# Mutating a minibinder against the Obg domain of Legionella GTPase Obg

The target was the Obg domain of GTPase Obg from Legionella pneumophila. The site was an exposed strand flanked by glycine-rich loops and several basic side chains. All structures and binding effects here were computed, with nothing measured at the bench.

Target sequence: MKFVDEALIKVEAGKGGNGCLSFRREKFIPRGGPDGGDGGDGGSIYFEASSDLNTLIDFRYTRQYKAENGQSGMGGNCTGKKGEDLTIKVPVGTMVYDADTGELLADISQPGVPMLIAQGGFHGLGNTRYKSSVNRSPRQTTPGSPGESRNLRLELRVL

Starting binder, 64 residues: ERHKVKFPQKTEEARRLKRKLSRMSLDEAFDEAMRLFLEGRVAEFRLFRDEETGEYIFEIELAQ

The two are predicted to dock like this:
Amino acid sequence: MKFVDEALIKVEAGKGGNGCLSFRREKFIPRGGPDGGDGGDGGSIYFEASSDLNTLIDFRYTRQYKAENGQSGMGGNCTGKKGEDLTIKVPVGTMVYDADTGELLADISQPGVPMLIAQGGFHGLGNTRYKSSVNRSPRQTTPGSPGESRNLRLELRVL
Amino acid sequence: ERHKVKFPQKTEEARRLKRKLSRMSLDEAFDEAMRLFLEGRVAEFRLFRDEETGEYIFEIELAQ
């Protein structure tokens, strides 16, 4: 007799960190210039099979998962820290569907092989990236982009 | 838009500039900080948005 275990969860990858708008004057550089660093990328969400798991019951109690945001850029051309990825362990043979579209996103069948389910947002650019001969003190930056957000239906066939 | 101005220095000039820039709009405060920077009176400044409060923050260091 087939038995189907199911769970509905929400996953949210991290946002990219914003680029920094910063200016610094160096002792031996008379006009100074931009020194705003880039943000870090947001963390992504992966699913990975674990042979130690055989049900989806834990997903009844934890139904929202978020990967870490990337940190904003800093002065001194300092890049913001990348957000940590989140790897969600599931039983071998778990099927991952997009709950809103019905699309099969992944068949999580191989232990030790993480599969990307939600992409982290991309970092923003600091104002240092916009320095040119005609724009020596740029005030332009870009924000980090949002991470992917998905409603997921997890399905496991239990014999 | 609301903004805060922070100086690491506690000099009277820093306090006076903090009050002056705090009374300006965000765009006016940026232009004034840039002018002071290009004149050599400001050694470093940055502008960012505090993600928790949504508030813009100027961090400004006066030249020595």
């Amino acid at each position: 007799m087939k038995f189907v275990d199911e769970a509905l969860i929400k996953v949210e990858a991290g946002k990219g960190g914003n680029g920094c708008l910063s200016f610094r004057r160096e002792k031996f550089i008379p006009r100074g210039g931009p020194d705003g660093g880039d943000g870090g990328d947001g963390g992504s969400i992966y699913f990975e099979a674990s042979s130690d798991l055989n049900t989806l019951i834990d997903f009844r109690y934890t139904r929202q998962y978020k990967a870490e945001n990337g940190q904003s850029g800093m002065g001194g051309n300092c890049t913001g820290k990348k957000g940590e990825d989140l790897t969600i362990k599931v039983p071998v043979g778990t099927m991952v569907y997009d709950a809103d579209t019905g699309e099969l996103l992944a068949d999580i069948s191989q232990p030790g092989v993480p599969m990307l389910i939600a992409q982290g947002g991309f970092h923003g650019l600091g104002n240092t990236r916009y320095k040119s001969s005609v724009n020596r003190s740029p005030r332009q930056t870009t924000p980090g982009s949002p991470g992917e957000s998905r409603n997921l239906r997890l399905e496991l066939r239990v014999l | 838009e609301r903004h805060k101005v922070k100086f690491p220095q506690k000099t009277e000039e820093a306090r006076r500039l903090k009050r002056k820039l705090s009374r300006m709009s965000l765009d006016e405060a940026f232009d004034e900080a840039m002018r002071l920077f290009l004149e050599g009176r400001v050694a470093e400044f940055r502008l960012f948005r505090d993600e928790e409060t949504g508030e813009y923050i100027f961090e400004i260091e006066l030249a020595q």

The binder's second strand paired with the target's L21 to R25 stretch through the backbones of binder residues A43, F45 and L47. From the binder's second helix, F30, M34 and F37 gathered around target F23, while D31 formed a salt bridge with target R139. Each design was compared with the parent sequence, meaning the best one up to that point.

## F37D+R46S

F37D+R46S was a large predicted loss for binding. Binder F37 had rested against target F23, R24, R25 and G32, and binder R46 against target S22. The mutant could not be placed reliably, so its contacts are unknown. Trading a sheltered aromatic ring for a carboxylate is usually costly, though this design did not separate the mutations.

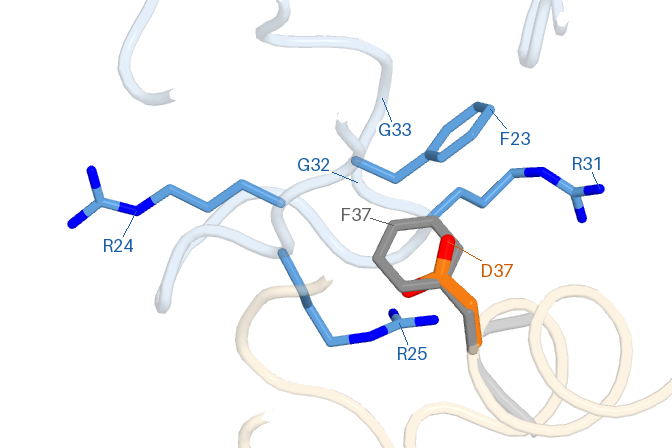
F37D laid onto the parent's pose near target F23, R24 and R25, with the old side chain gray, the new one orange and target residues blue. Each close-up shows one of several predicted models, with close polar atoms joined by dashes; the text goes by what most predictions agree on, which may be fewer bonds.

## M34T+V42M

With M34T+V42M applied, binding was presumably much reduced. Binder M34 had reached target F23 and S137, whereas V42, in a binder loop, only grazed target R25. No trustworthy complex emerged. A short, branched threonine may have failed to cover F23, but V42M could also have contributed.

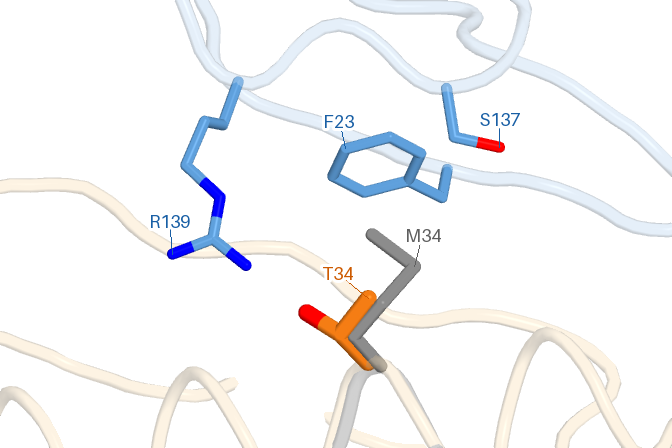
M34T laid onto the parent's pose beside target F23, S137 and R139.

## F37D+A43E

There was reason to expect that F37D+A43E made binding far weaker. Besides removing the binder's F37 ring, it put an acid at position 43, whose backbone had paired with target R25. The binding mode was again unresolved. F37D was common to both such failures involving this position, which cast suspicion on it even with target arginines nearby.

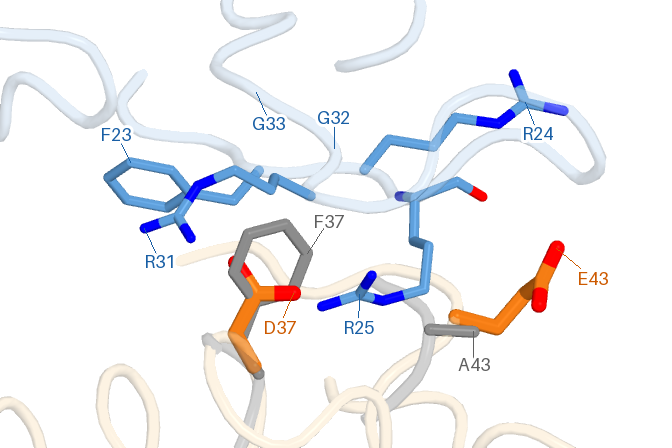
F37D+A43E laid onto the parent's pose near target F23, R24, R25 and R31.

## L38Y

L38Y was a modelled loss for binding. The binder's helical L38 had made only glancing contact with target R25 and S137. Tyrosine leaned against target R31 and hydrogen-bonded to S137, while binder M34 lost its contact with S137. The new contacts looked reasonable and do not explain the loss in this background.

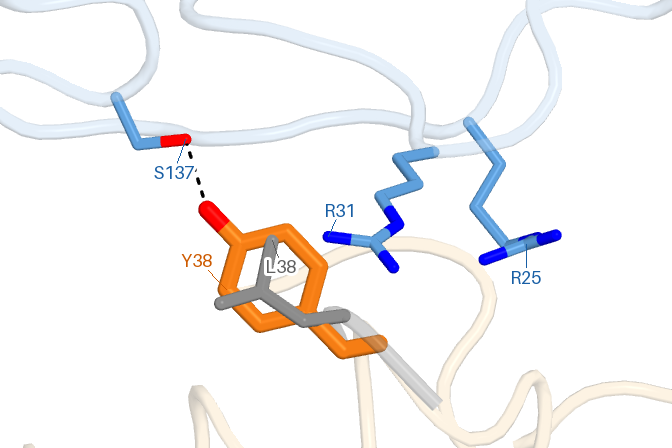
L38Y with target R25, R31 and S137.

## F45V

With F45V applied, binding was predicted to be enhanced. Valine gave up the ring's contact with target F23 but kept the backbone hydrogen bond to it. Binder E61 gained a salt bridge with target R24, and binder E44 no longer pressed against R24 or sat close to the like-charged target D35. Valine favors strands, and its smaller size may have let the paired strands settle more comfortably. This became the parent sequence.

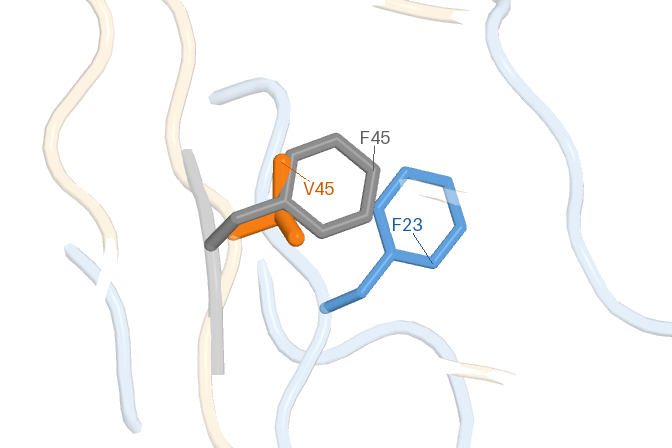
F45V beside target F23.

## L38D+V45F

L38D+V45F was expected to make binding far weaker. Restoring binder F45 brought back its contact with target F23, but also returned binder E44 to the vicinity of target D35 and broke the E61 salt bridge with target R24. Binder D38 merely brushed target R25, and a new salt bridge from binder E51 to target K15 did not rescue the design. The reversion probably explains part of the loss, and aspartate, a poor helix former, may have added to it.

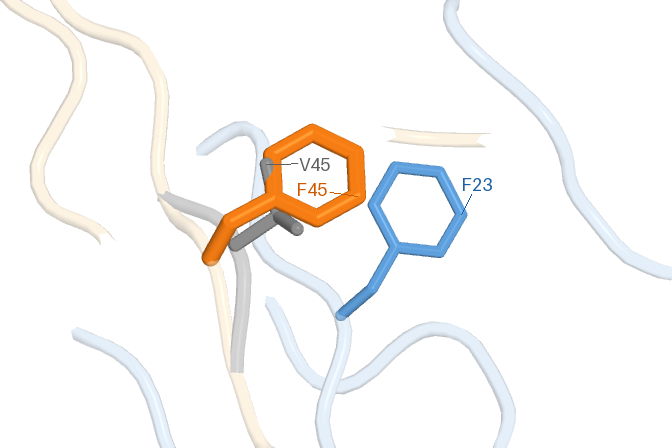
V45F beside target F23.

## F37L

F37L was a large computed loss for binding. Leucine still touched target F23, R24 and R25, but lost G32 and the hydrogen bond involving the backbone at R25, which passed to binder L38. Binder E44 gained a hydrogen bond to target S22 and again approached target D35. In this parent, the smaller side chain may have shifted the interface enough to revive that repulsion.

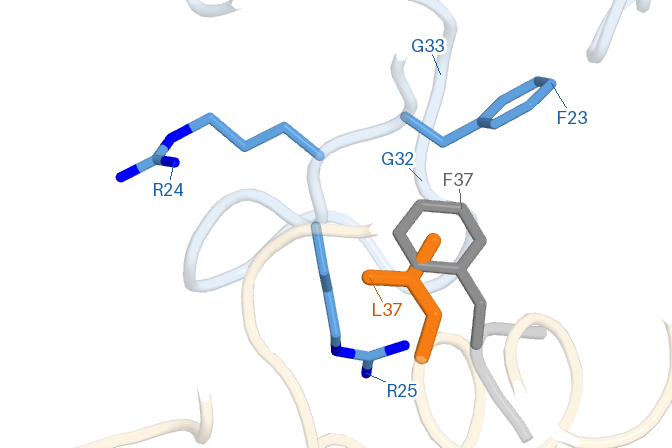
F37L with target F23, R24, R25 and G32.

## E44Q+R46S

With E44Q+R46S applied, binding was presumably enhanced. Binder E44 had formed a salt bridge with target R24. Neutral glutamine lay against R24 and hydrogen-bonded to both it and target D35, which suits a spot between opposite charges. Binder R46 had lain across target C20 and S22, and serine instead hydrogen-bonded to S22.

Binder V45 also gained a hydrogen bond to target S22, and binder F48 reached target C20 and M74, although binder F30, F37 and L47 each lost some packing. Neither mutation can take sole credit. Both were carried forward, making F37D the likelier culprit in the earlier F37D+R46S.

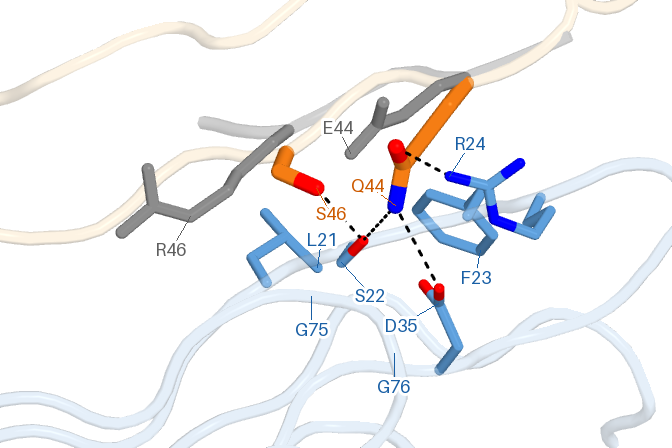
E44Q+R46S with target S22, R24 and D35.

## L47F

There was reason to expect that L47F made binding far weaker. The binder kept its backbone pairing with target L21, and the ring added side-chain contact there. Farther along, however, binder F48 lost target M74 and binder E51 lost target G17. The bulkier residue may have nudged this end of the strand, though the contacts do not account for so large a drop.

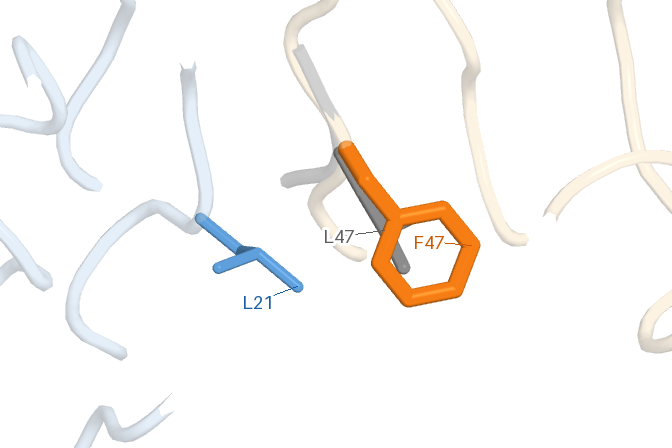
L47F beside target L21.

## A43L+S46T+E51D

A43L+S46T+E51D was a predicted loss for binding. Binder L43 kept the backbone pairing with target R25, and T46 kept the hydrogen bond to target S22 while adding packing. The clearest change was in the binder's loop, where E51 had lain along target G17, Q71 and S72. The shorter aspartate retained a salt bridge with target K15 and a hydrogen bond to N18 but lost that broader fit, a plausible though unisolated cause.

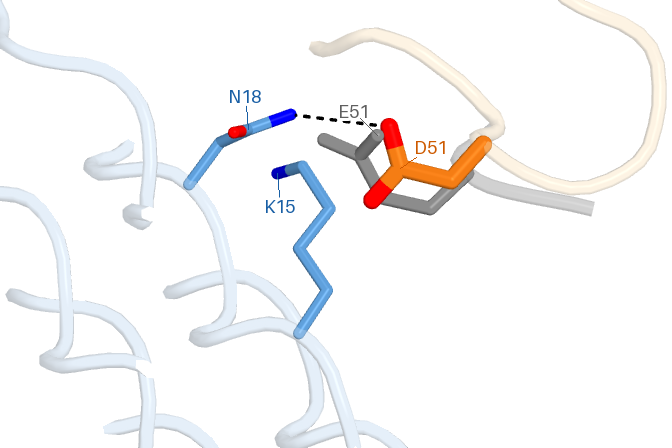
E51D with target K15 and N18, with the parent binder laid onto the new pose.

## V42N+Q44W+S46Y

With V42N+Q44W+S46Y applied, modelled binding was sharply reduced. Binder V42 had been peripheral, but Q44 and S46 had hydrogen-bonded to target R24, D35 and S22. The mutant had no dependable placement on the target. Large aromatics on the same face of the strand may simply have left too little room for pairing.

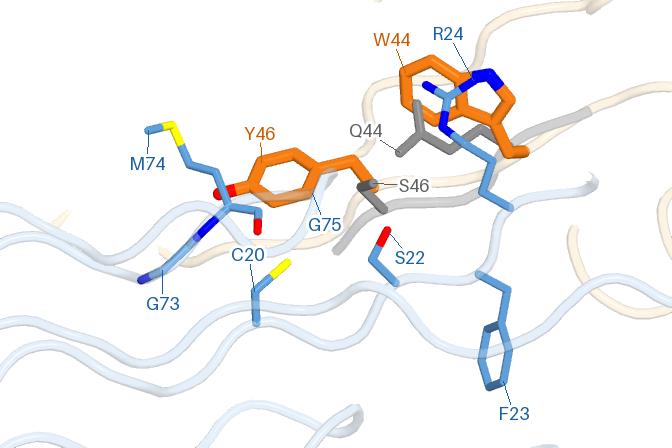
Q44W+S46Y laid onto the parent's pose near target C20, S22, R24 and M74.

## Q44M+E51A

Q44M+E51A was expected to make binding far weaker. Binder M44 still lay against target R24 but lost glutamine's hydrogen bonds to R24 and D35. Binder A51 gave up the salt bridge with target K15 and the hydrogen bond to N18, and only skimmed N69 and G70. Both mutations removed polar interactions, so either or both could have been responsible.

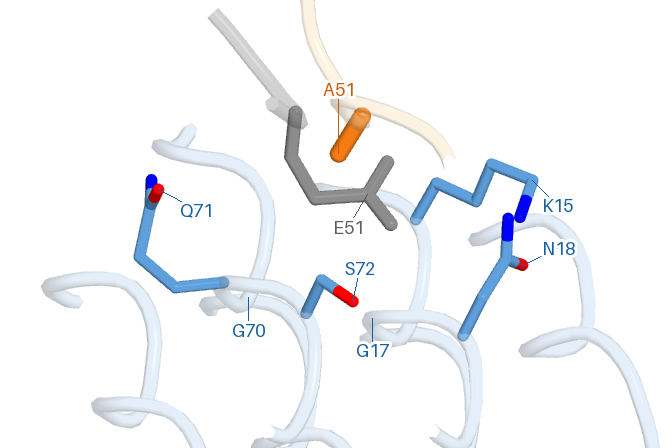
E51A with target K15, G17, N18 and G70.

## A43Q+E51T

A43Q+E51T was a computed gain for binding. Binder Q43 kept the same backbone pairing with target R25. Binder T51 gave up the salt bridge but nestled against target K15, G17 and N69, hydrogen-bonding to S72 and the backbone of G70. Binder R49 gained a hydrogen bond to target N18, and binder E52 engaged target N69. Fit within these loops thus seemed to matter more than charge, although A43Q may have helped. Both mutations entered the parent sequence.

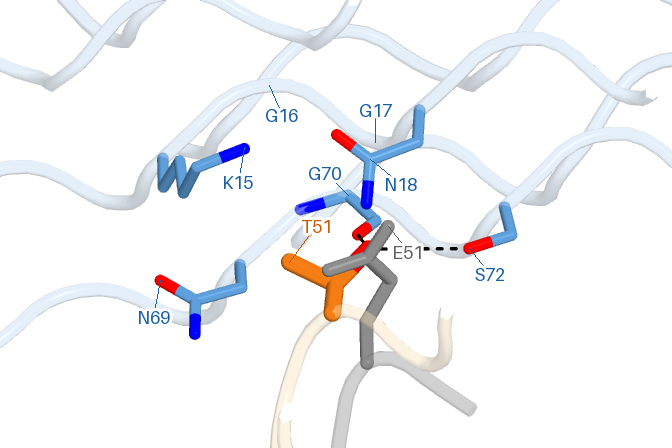
E51T among target K15, G17, N69, G70 and S72.

## F37L+L38Y+E52D

With F37L+L38Y+E52D applied, binding was presumably enhanced. Binder L37 lost the ring's contacts with target F23 and R24, but this time kept both packing and the hydrogen bond at R25. Where binder L38 had hardly reached the target, Y38 lay against target R31 and hydrogen-bonded to R139. Binder D52 kept the hydrogen bond to target N69 with less packing.

F37L and L38Y had each been predicted losses alone. Perhaps the smaller residue made room for its larger neighbor, but E52D and the intervening mutations could also explain the reversal. All three were carried forward.

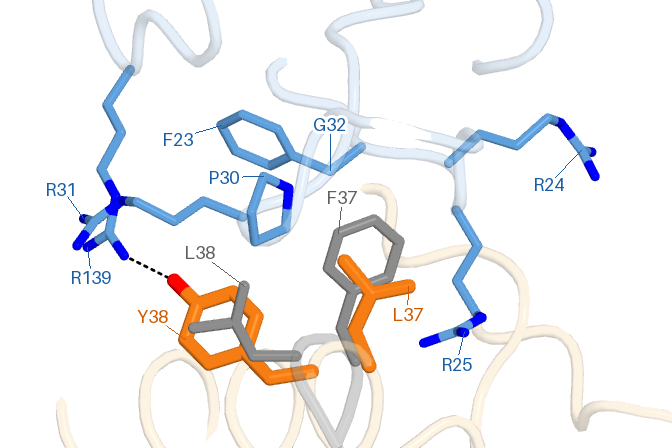
F37L+L38Y with target F23, R25, R31 and R139.

## R49Q

There was reason to expect that R49Q made binding neither appreciably stronger nor weaker. Binder R49 had a backbone hydrogen bond with target N18, and glutamine also hydrogen-bonded to N18. The positive charge appeared dispensable, and the parent sequence kept R49.

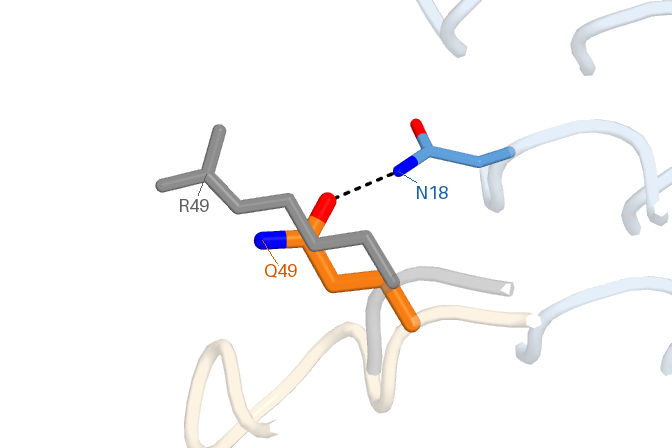
R49Q beside target N18.

## F30Y+S46T+F48N

F30Y+S46T+F48N was a modelled loss for binding. Binder Y30 gained a hydrogen bond to target R139 but lost phenylalanine's contacts with L21 and F23. Binder T46 still hydrogen-bonded to target S22, while N48 kept target C20 and lost S72. Binder T51 also slipped from target G17 and G70. Lost hydrophobic cover and a looser loop were plausible causes, but no mutation was isolated.

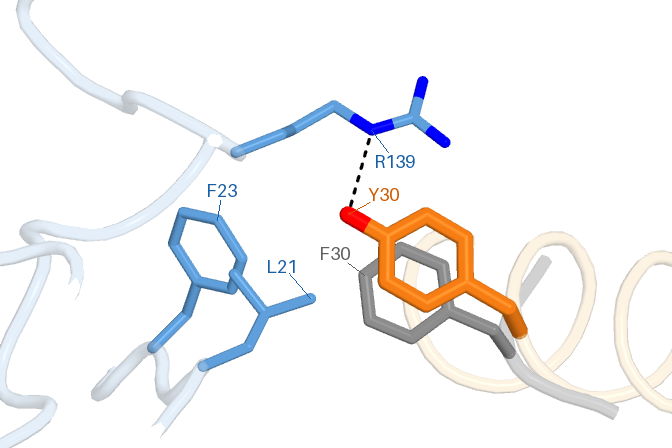
F30Y with target L21, F23 and R139.

## The resulting binder

The best design overall carried F37L+L38Y+A43Q+E44Q+F45V+R46S+E51T+E52D. It was predicted to bind far better than the starting sequence, with a confidently modelled interface.

Final sequence: ERHKVKFPQKTEEARRLKRKLSRMSLDEAFDEAMRLLYEGRVQQVSLFRDTDTGEYIFEIELAQ

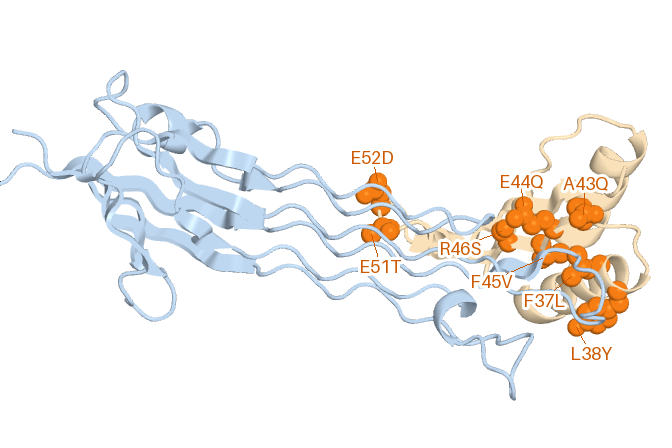
The whole final complex, with the target pale blue, the binder pale orange and side chains that differ from the start as orange spheres.

## What this target wants from a binder

The predictions favored a binder strand paired with target R25, F23 and L21 through binder positions 43, 45 and 47. Valine did better than phenylalanine at 45, as did leucine at 47. Between them, the favored combination was a neutral amide at 44, bridging target R24 and D35, and a small hydroxyl at 46 for target S22. Binder E61 supplied a countercharge for target R24.

On the binder's helix, the predictions favored keeping F30 and M34 as hydrophobic cover for target F23. Position 37 appeared to need a nonpolar side chain against target R25, with leucine succeeding only in the design that also brought Y38 and D52. Toward the target's glycine-rich loops, the favored binder had F48 against target C20, a snug threonine at 51 and a hydrogen-bonding residue at 52 for target N69, while position 49 accepted arginine or glutamine.

The predictions argued against acids at binder positions 37 and 38, bulky aromatics along 44 to 47, and stripping the polar groups from 44 and 51 together. Several of these preferences rest on combined mutations, so each is best rechecked in a new parent sequence.